# Minibinder mutations against a gammaproteobacterial NAD kinase

The target was NAD kinase from Gammaproteobacteria.

Target sequence: MFKTIGVFGKFQDASVEAPVKALAQHLEQKGLRVKLGHTTAAEITRELPQELLHDAMHVDIDLAIVIGGDGTMLHVARKMADVQVPVVGVNRGRLGFLTDIPLNNMLSEIDQILRGEYSIEHRMMLDVTVRRGDEALYHQSALNDIVIGRHALEKLISWQVEVDQQFVTSARSDGVIIATPTGSTAYALSAGGAIMHPGTDVISMVPVSPHTLSNRPITLPASSVLSFTIHNRTENCAHVSSDGLIGYSLVGDETVEIKRSSHSVKLVHTRSYNYFAMLRAKLGWGSEQETR

Starting binder: DKELKEFEELAKEYLEKAEDDIDALGDDEEAEEAYEDLADDLEDLREQAVAVFKKRGGKAKNGEKFAKRILGQLEFFVRYKFAEFRALLRLR

Backbone model:
């Protein structure tokens, strides 16, 4: 089934290096090819490490194993979605929403996957395109969210949104979050959004610190196409980010289009995966409240 | 520009450290401590940028705008990650 395995992580971290070596040796002993991908957060300029991540992994890998936290997983998962390679996340002792396999069970869980004892969950992504008229100025995908927000020292942004070419609202706020169900437990949660089960086909729009309380989060069908315009006229008044990384600075004459991506992340689960057990563990529900 | 590239490299190093520190957090006390440390480090980076571009005067206007943009990106990223982390800990 699987022949070539990509193993990803921040290999300079000693807590990652030894597990990576153990995993690579284990896989090679099973006759599999192993390719290592050092991951970085160097996407702040929206450039990939040309020689490490993207170019090295264009070659025929059929499974990506990520050792790290949800942040590392997020970066790798987006790249693997472009080439439709399934991904599985291994945490380093701190459970993540995308990294549910504990390091101490890693080899046994990976062996289940190699025997075909796994399932694939498709996690929807969003695409953002910034346009001026018909000209596309910027494009990116996000697994968690797209944020249109003010720069730290700037005034509130004034924005208007249409859904499927129908006017929804205008608002002044610190920004607006457009989240997938996967992203509902990220920035959107702290901004007042609901937790959305990753199996739902919806998009959430959550204003950040809106000027009025009447601007509530709204949940839309995943087929919705959102179109934003910014009415501020100050150069670099606002930004567009994908999964926490700013990729474009708006000057106010652009349209920001956000919609479901044609690509999704293929997230691999073993039989030990339990979304609600993970949610309880991450939120502390039902086990610690009674006596403390 | 040479100073801009050096500043960009420092910003990337800060971002990588911030991701590592946040990924390693276990509780509210660690989170508050890490946030304060990252905010202090970001302020140091801001002071470095101001000192470099202030010394260059008006010739550094485009460099100053670039540095402000990068610092804003870093500040937003840290806020984004801590908002995510704190939302998950609010119930504890």
């Amino acid at each position: 089934m699987f022949k070539t395995i990509g193993v990803f992580g921040k290999f300079q971290d000693a807590s990652v290096e030894a597990p990576v070596k153990a995993l690579a040796q284990h896989l090679e002993q099973k006759g599999l090819r192993v390719k290592l991908g050092h991951t970085t957060a160097a996407e702040i300029t929206r450039e990939l490490p040309q020689e490490l991540l993207h170019d090295a992994m264009h070659v025929d890998i059929d499974l990506a194993i990520v050792i790290g936290g949800d942040g590392t997983m997020l970066h790798v998962a987006r790249k693997m979605a472009d080439v439709q390679v399934p991904v599985v996340g291994v945490n380093r002792g701190r459970l993540g929403f995308l990294t549910d396999i504990p390091l101490n069970n890693m080899l046994s869980e990976i062996d289940q996957i190699l025997r075909g004892e796994y399932s694939i969950e498709h996690r929807m992504m969003l695409d953002v395109t910034v346009r001026r008229g018909d000209e596309a100025l910027y494009h990116q995908s996000a697994l968690n969210d797209i944020v249109i927000g003010r720069h730290a020292l700037e005034k509130l942004i004034s924005w208007q949104v249409e859904v499927d070419q129908q006017f929804v609202t205008s608002a002044r706020s610190d920004g607006v979050i457009i989240a997938t169900p996967t992203g509902s437990t990220a920035y959107a949660l702290s901004a007042g959004g609901a937790i959305m089960h990753p199996g739902t086909d919806v998009i959430s729009m959550v204003p950040v610190s809106p000027h009025t309380l009447s601007n509530r989060p709204i949940t839309l069908p995943a087929s919705s196409v959102l179109s934003f315009t910014i009415h501020n006229r100050t150069e670099n008044c606002a930004h567009v980010s994908s999964d926490g990384l700013i990729g474009y600075s708006l000057v106010g004459d652009e349209t920001v289009e956000i919609k479901r991506s044609s690509h999704s992340v293929k997230l691999v689960h073993t039989r030990s995966y339990n979304y609600f057990a993970m949610l309880r563990a991450k939120l502390g529900w039902g086990s610690e409240q009674e006596t403390r | 520009d040479k100073e801009l590239k050096e500043f960009e490299e420092l910003a990337k190093e800060y971002l990588e450290k911030a991701e590592d520190d946040i990924d390693a957090l276990g509780d509210d006390e660690e989170a508050e401590e890490a946030y304060e440390d990252l905010a202090d480090d970001l302020e140091d980076l801001r002071e470095q940028a101001v000192a470099v571009f202030k010394k260059r005067g008006g010739k550094a206007k485009n460099g100053e705008k670039f540095a402000k943009r990068i610092l804003g990106q870093l500040e937003f990223f840290v806020r984004y990650k801590f908002a995510e982390f704190r939302a998950l800990l609010r119930l504890r």

All structures and changes in binding described here were computed, and none was measured.

## 1. D20H and F76L

The design with D20H and F76L underperformed the starting binder in silico, leaving that binder as the incumbent. D20 had formed a salt bridge with target K10, and F76 had lain against target V147, Y187, H239, S241, G244 and I246. The mutant could not be placed reliably, possibly for lack of the charge, the ring or both.

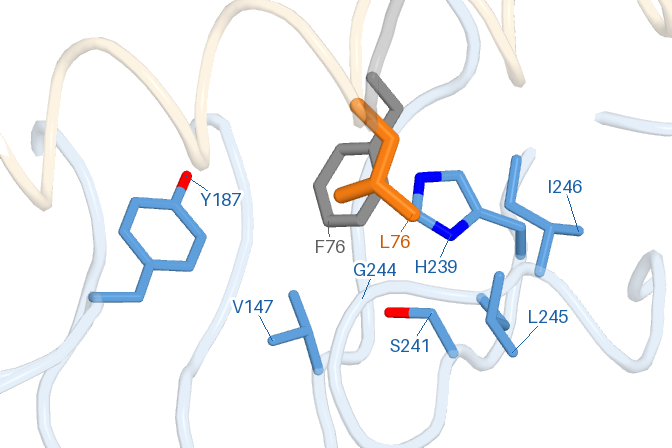
F76L near target Y187, H239 and I246, with the old side chain gray, the new one orange and target residues blue. Throughout, dashed lines are the polar contacts of just the one model drawn; the text goes by what most predictions agree on, which may be fewer bonds.

## 2. E84Q

E84Q was predicted to be beneficial and was carried forward. Both side chains at this helix 3 position rested on target A186, while binder K12 and E16 gained contacts with target A42 and T40, respectively. A neutral amide may be easier to bury there than a carboxylate.

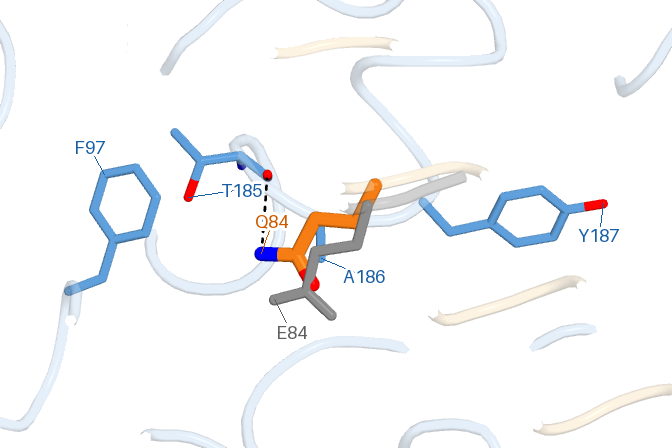
E84Q beside target F97, T185, A186 and Y187.

## 3. A24L and Y80Q

With A24L and Y80Q, the modelled interaction got weaker. The A24 backbone had hydrogen-bonded to target R94. Y80, in helix 3, had hydrogen-bonded to target D145 and packed against Y187, D243 and G244. No dependable binding mode emerged. Losing the ring was a plausible cause, although A24L may have contributed.

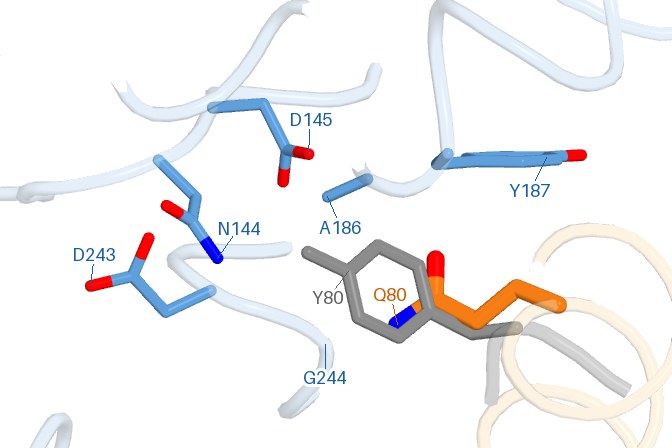
Y80Q among target D145, Y187, D243 and G244.

## 4. E19V and R92L

Combining E19V with R92L was predicted to be strongly deleterious, and the binder's position became uncertain. E19, in helix 1, had paired with target K10, touched G71 and hydrogen-bonded to H75. The binder's terminal R92 had leaned on target L283. Valine cannot make those polar bonds, which may have mattered, but neither mutation was tested alone.

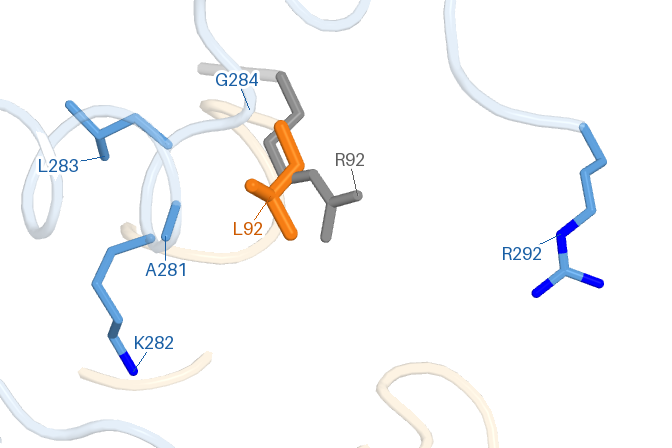
Binder R92L near target K282 and L283.

## 5. K12Q

K12Q underperformed the incumbent in silico. The helix 1 lysine had touched target A42, whereas the glutamine design yielded no trustworthy arrangement. That modest contact did not readily explain the result.

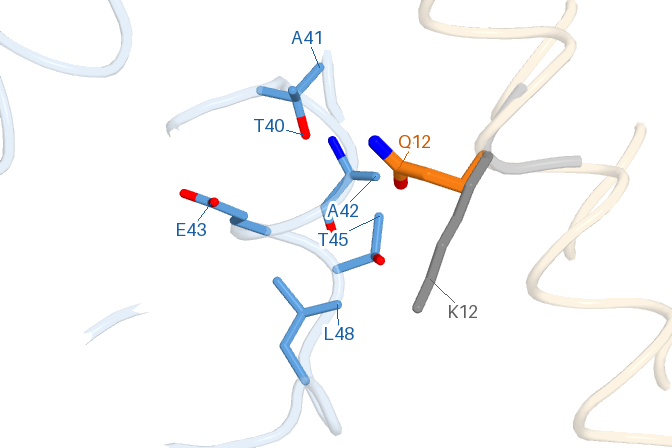
K12Q laid onto the earlier design's pose, near target A41, A42 and T45.

## 6. A83I

A83I was predicted to destabilize the complex severely. Alanine had sat against target Y187, and the mutant found no convincing fit. Helix 3 probably approached the target too closely here to admit a larger, branched side chain.

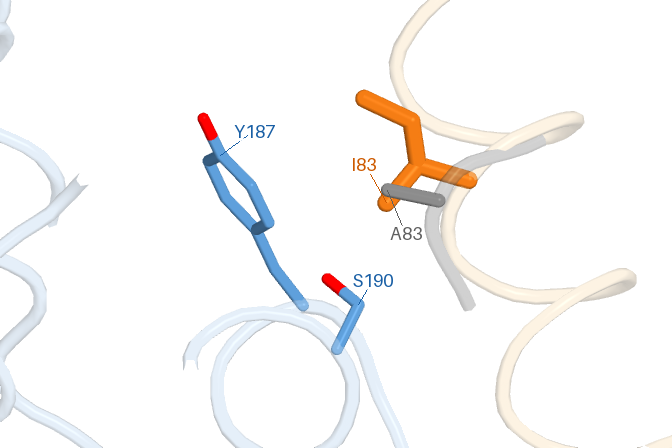
A83I beside target Y187 and S190.

## 7. Y80A and R92Y

The modelled interaction got much weaker with Y80A and R92Y, and no clear docking geometry remained. Alanine could supply neither the hydrogen bond from Y80 to target D145 nor its packing on Y187. The binder's R92 contact with target L283 was also at stake, so the loss could not be assigned to one position.

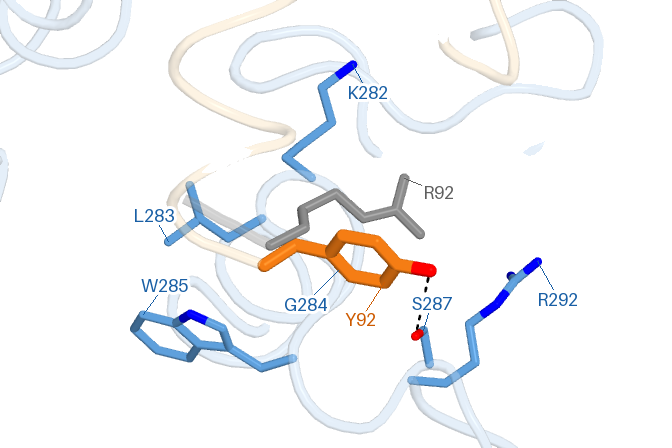
Binder R92Y near target K282, L283 and W285.

## 8. D23E and G26E

The design carrying D23E and G26E outperformed in silico and became the incumbent. E23 kept the aspartate's hydrogen bond to the target G71 backbone and added one from its own backbone to target R94. In the adjoining loop, G26 had only grazed R94, whereas E26 formed a salt bridge with it. These gains apparently outweighed the loss of the bond from E19 to target H75 and of D20's packing on target K10.

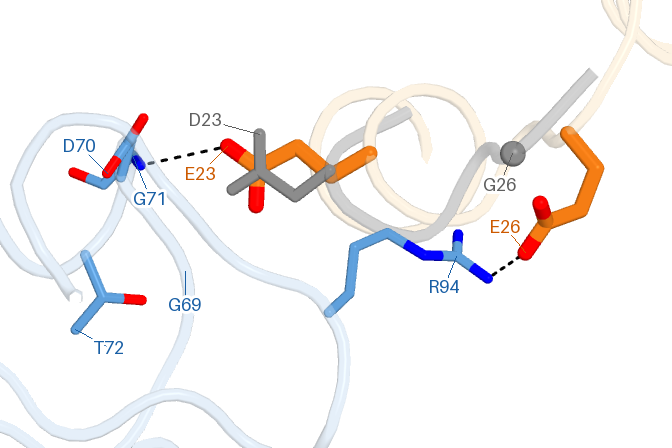
D23E and G26E near target G71, T72 and R94.

## 9. Y80W and Q84Y

Y80W together with Q84Y was predicted to be highly deleterious. Y80 had bonded to target D145 and Q84 had rested on target A186, but the new design could not be docked with confidence. Two enlarged side chains on one face of helix 3 may have crowded the site, and tryptophan also lacked the tyrosine hydroxyl.

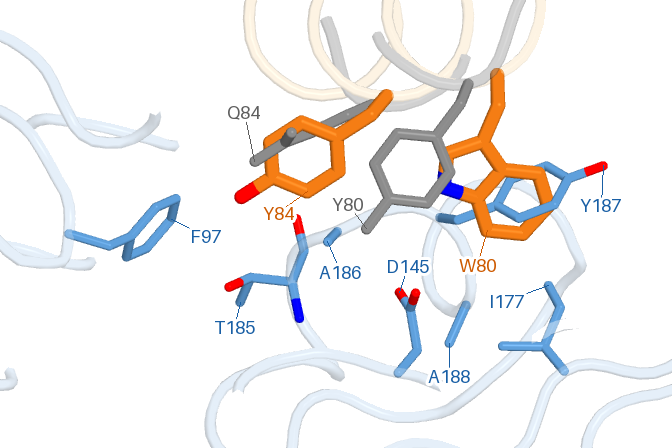
Y80W and Q84Y laid onto the earlier design's pose, near target D145, A186 and Y187.

## 10. E19Y

E19Y alone made the modelled interaction far weaker. Glutamate had formed a salt bridge with target K10 and packed against G71, while tyrosine left the placement unresolved. Like valine in design 4, it removed the negative charge, suggesting that this site favored an acid.

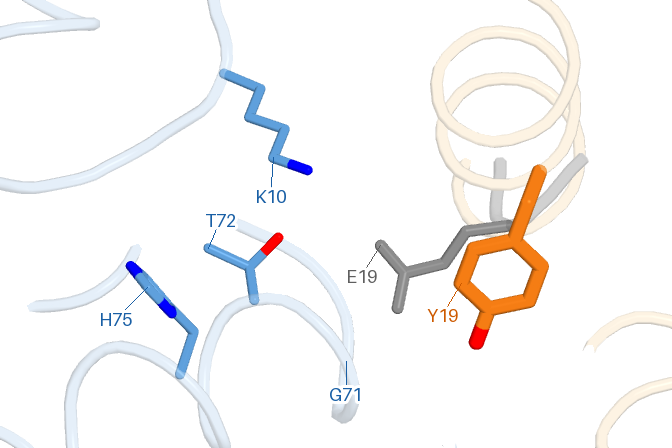
E19Y near target K10, G71, T72 and H75.

## 11. E13F and R69E

The E13F and R69E design underperformed by a wide margin in silico. Position 13 in helix 1 made no lasting target contact with either residue, and position 69 in helix 3 lost only a marginal one with target S249. The contacts did not account for so large an effect.

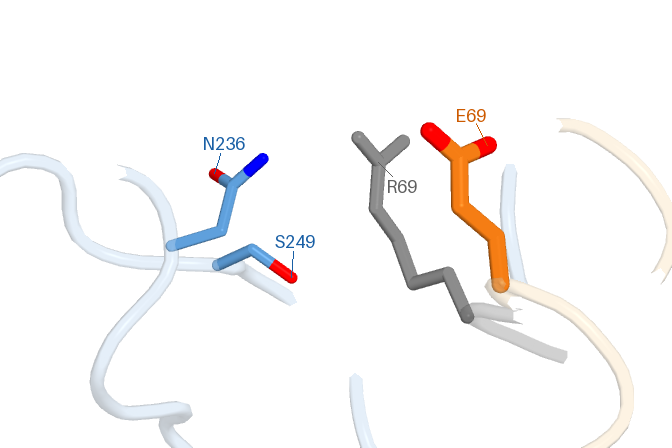
R69E near target N236 and S249.

## 12. E16D

E16D was predicted to stabilize the complex and was retained. Glutamate had only brushed target K10 and Q12, whereas aspartate packed against K10. The shorter acid may have fitted better beside this lysine, even though binder F76 lost contact with target V147 and Y187.

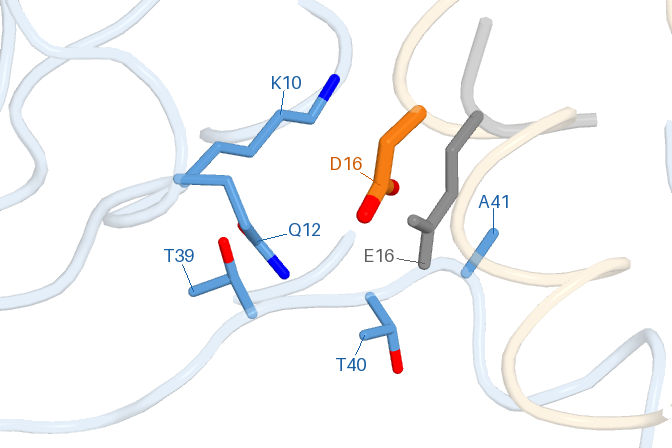
E16D beside target K10, Q12 and T40.

## 13. K12Y

K12Y was predicted to be markedly deleterious. Lysine had no persistent contact in the incumbent, while tyrosine packed against target A41, A42 and T45 and hydrogen-bonded to T45.

The binder shifted, however. It gained salt bridges from D16 to target K10 and from K68 to target E154, plus a backbone bond from L25 to target R94. It lost the bond from E23 to target G71 and the links from A24 and E26 to R94. The new contacts seemed to cost more valuable ones.

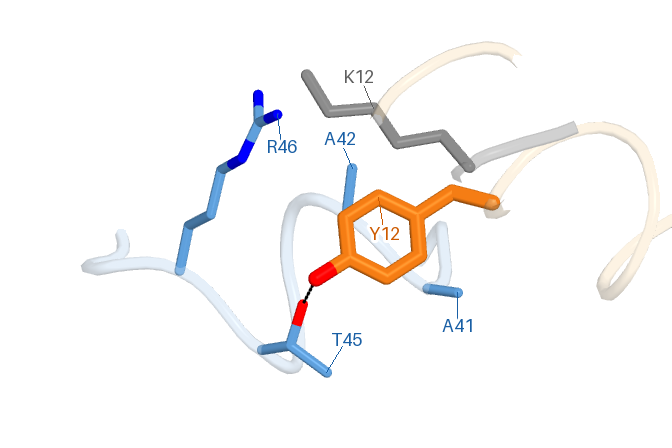
K12Y near target A41, A42 and T45, with the old binder laid onto the new pose.

## 14. E23S and F66K

E23S with F66K was predicted to destabilize the complex substantially. E23 had hydrogen-bonded to the target G71 backbone, but serine, probably too short to reach, only skimmed target R94. Binder L88 gained target L283, while F77 lost target L245. Position 66 in helix 3 stayed off the interface, although a lysine there might have disturbed the binder's fold.

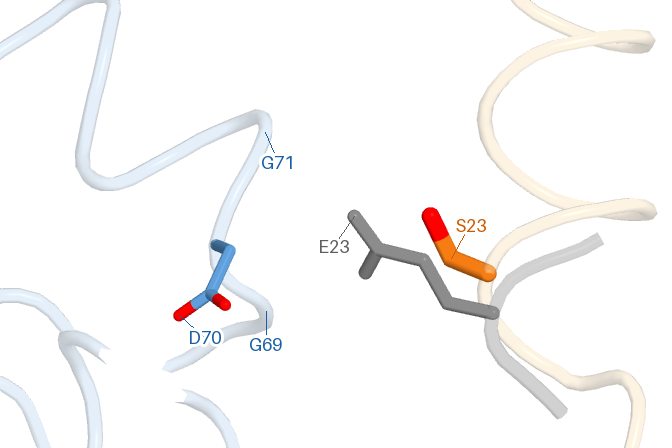
E23S near target G69, D70 and G71.

## 15. D20P

After D20P, the modelled interaction was much weaker and the binding mode ill defined. Despite lying near the like-charged target D13, aspartate had formed salt bridges with target K10 and R92. Proline, like histidine in design 1, removed the acid, and it may also have distorted helix 1.

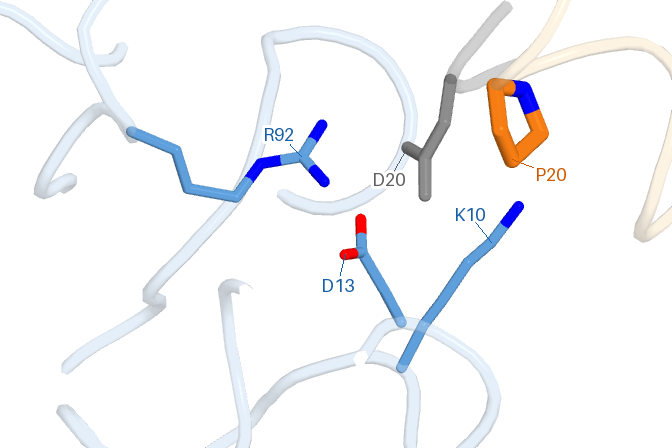
D20P among target K10, D13 and R92.

## 16. E8Y and F77Y

The design with E8Y and F77Y outperformed the incumbent in silico and replaced it. E8 had made no stable contact, whereas Y8 extended the helix 1 interface onto target I44 and L48. Y77 preserved the phenylalanine's packing on target G244 and L245, and binder R92 gained a hydrogen bond to the target K282 backbone. The added hydrophobic contact was a likely contributor, but the mutations were not separated.

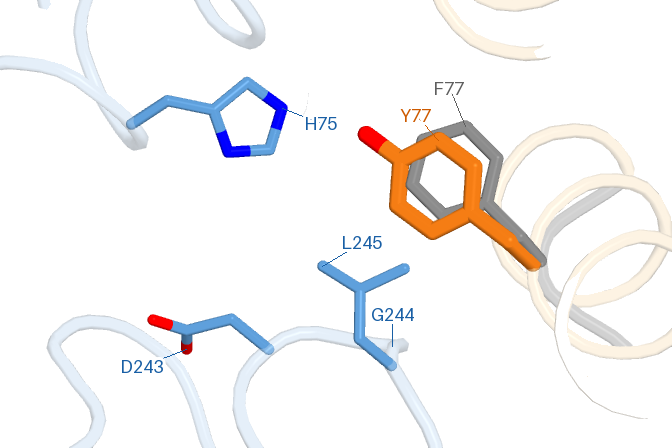
F77Y beside target G244 and L245.

## What the predictions favor

Design 16 was the best overall and was predicted to bind far better than the start, with a confidently modelled interface. It carried E8Y, E16D, D23E, G26E, F77Y and E84Q.

Final binder: DKELKEFYELAKEYLDKAEDDIEALEDDEEAEEAYEDLADDLEDLREQAVAVFKKRGGKAKNGEKFAKRILGQLEFYVRYKFAQFRALLRLR

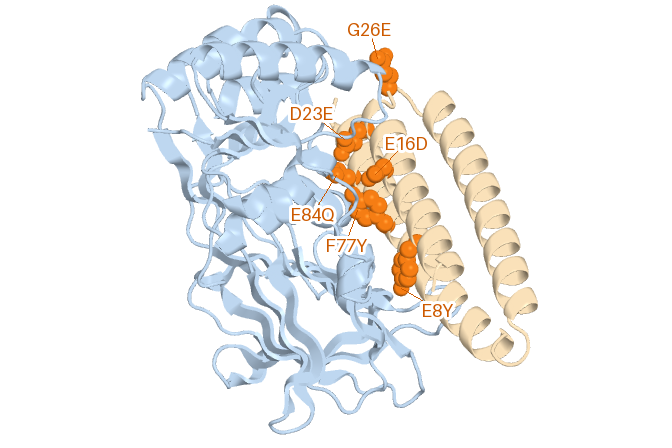
The final complex, with the target pale blue, the binder pale orange and side chains differing from the start as orange spheres.

Along helix 1 and its following loop, the predictions favored acids: D16, E19 and D20 around target K10, E23 at the target G71 backbone, and E26 against target R94. Nearby, binder Y8, L15 and L74 covered the hydrophobic patch around target I44.

On helix 3, the favored designs kept aromatic residues at 76, 77 and 80 around target G244, with Y80 bonding to target D145. They had a small alanine at 83 against target Y187 and a neutral glutamine at 84 against target A186. Binder A87, L88 and L91 packed around target L189, although these positions were never varied.

The predictions argued against bulk at 83, tyrosine at 19, proline at 20, and glutamine or tyrosine at 12. Replacing F76, Y80 or binder R92, shortening E23 to serine, or combining E13F with R69E also fared poorly in the models, but those mutations were tested only in pairs.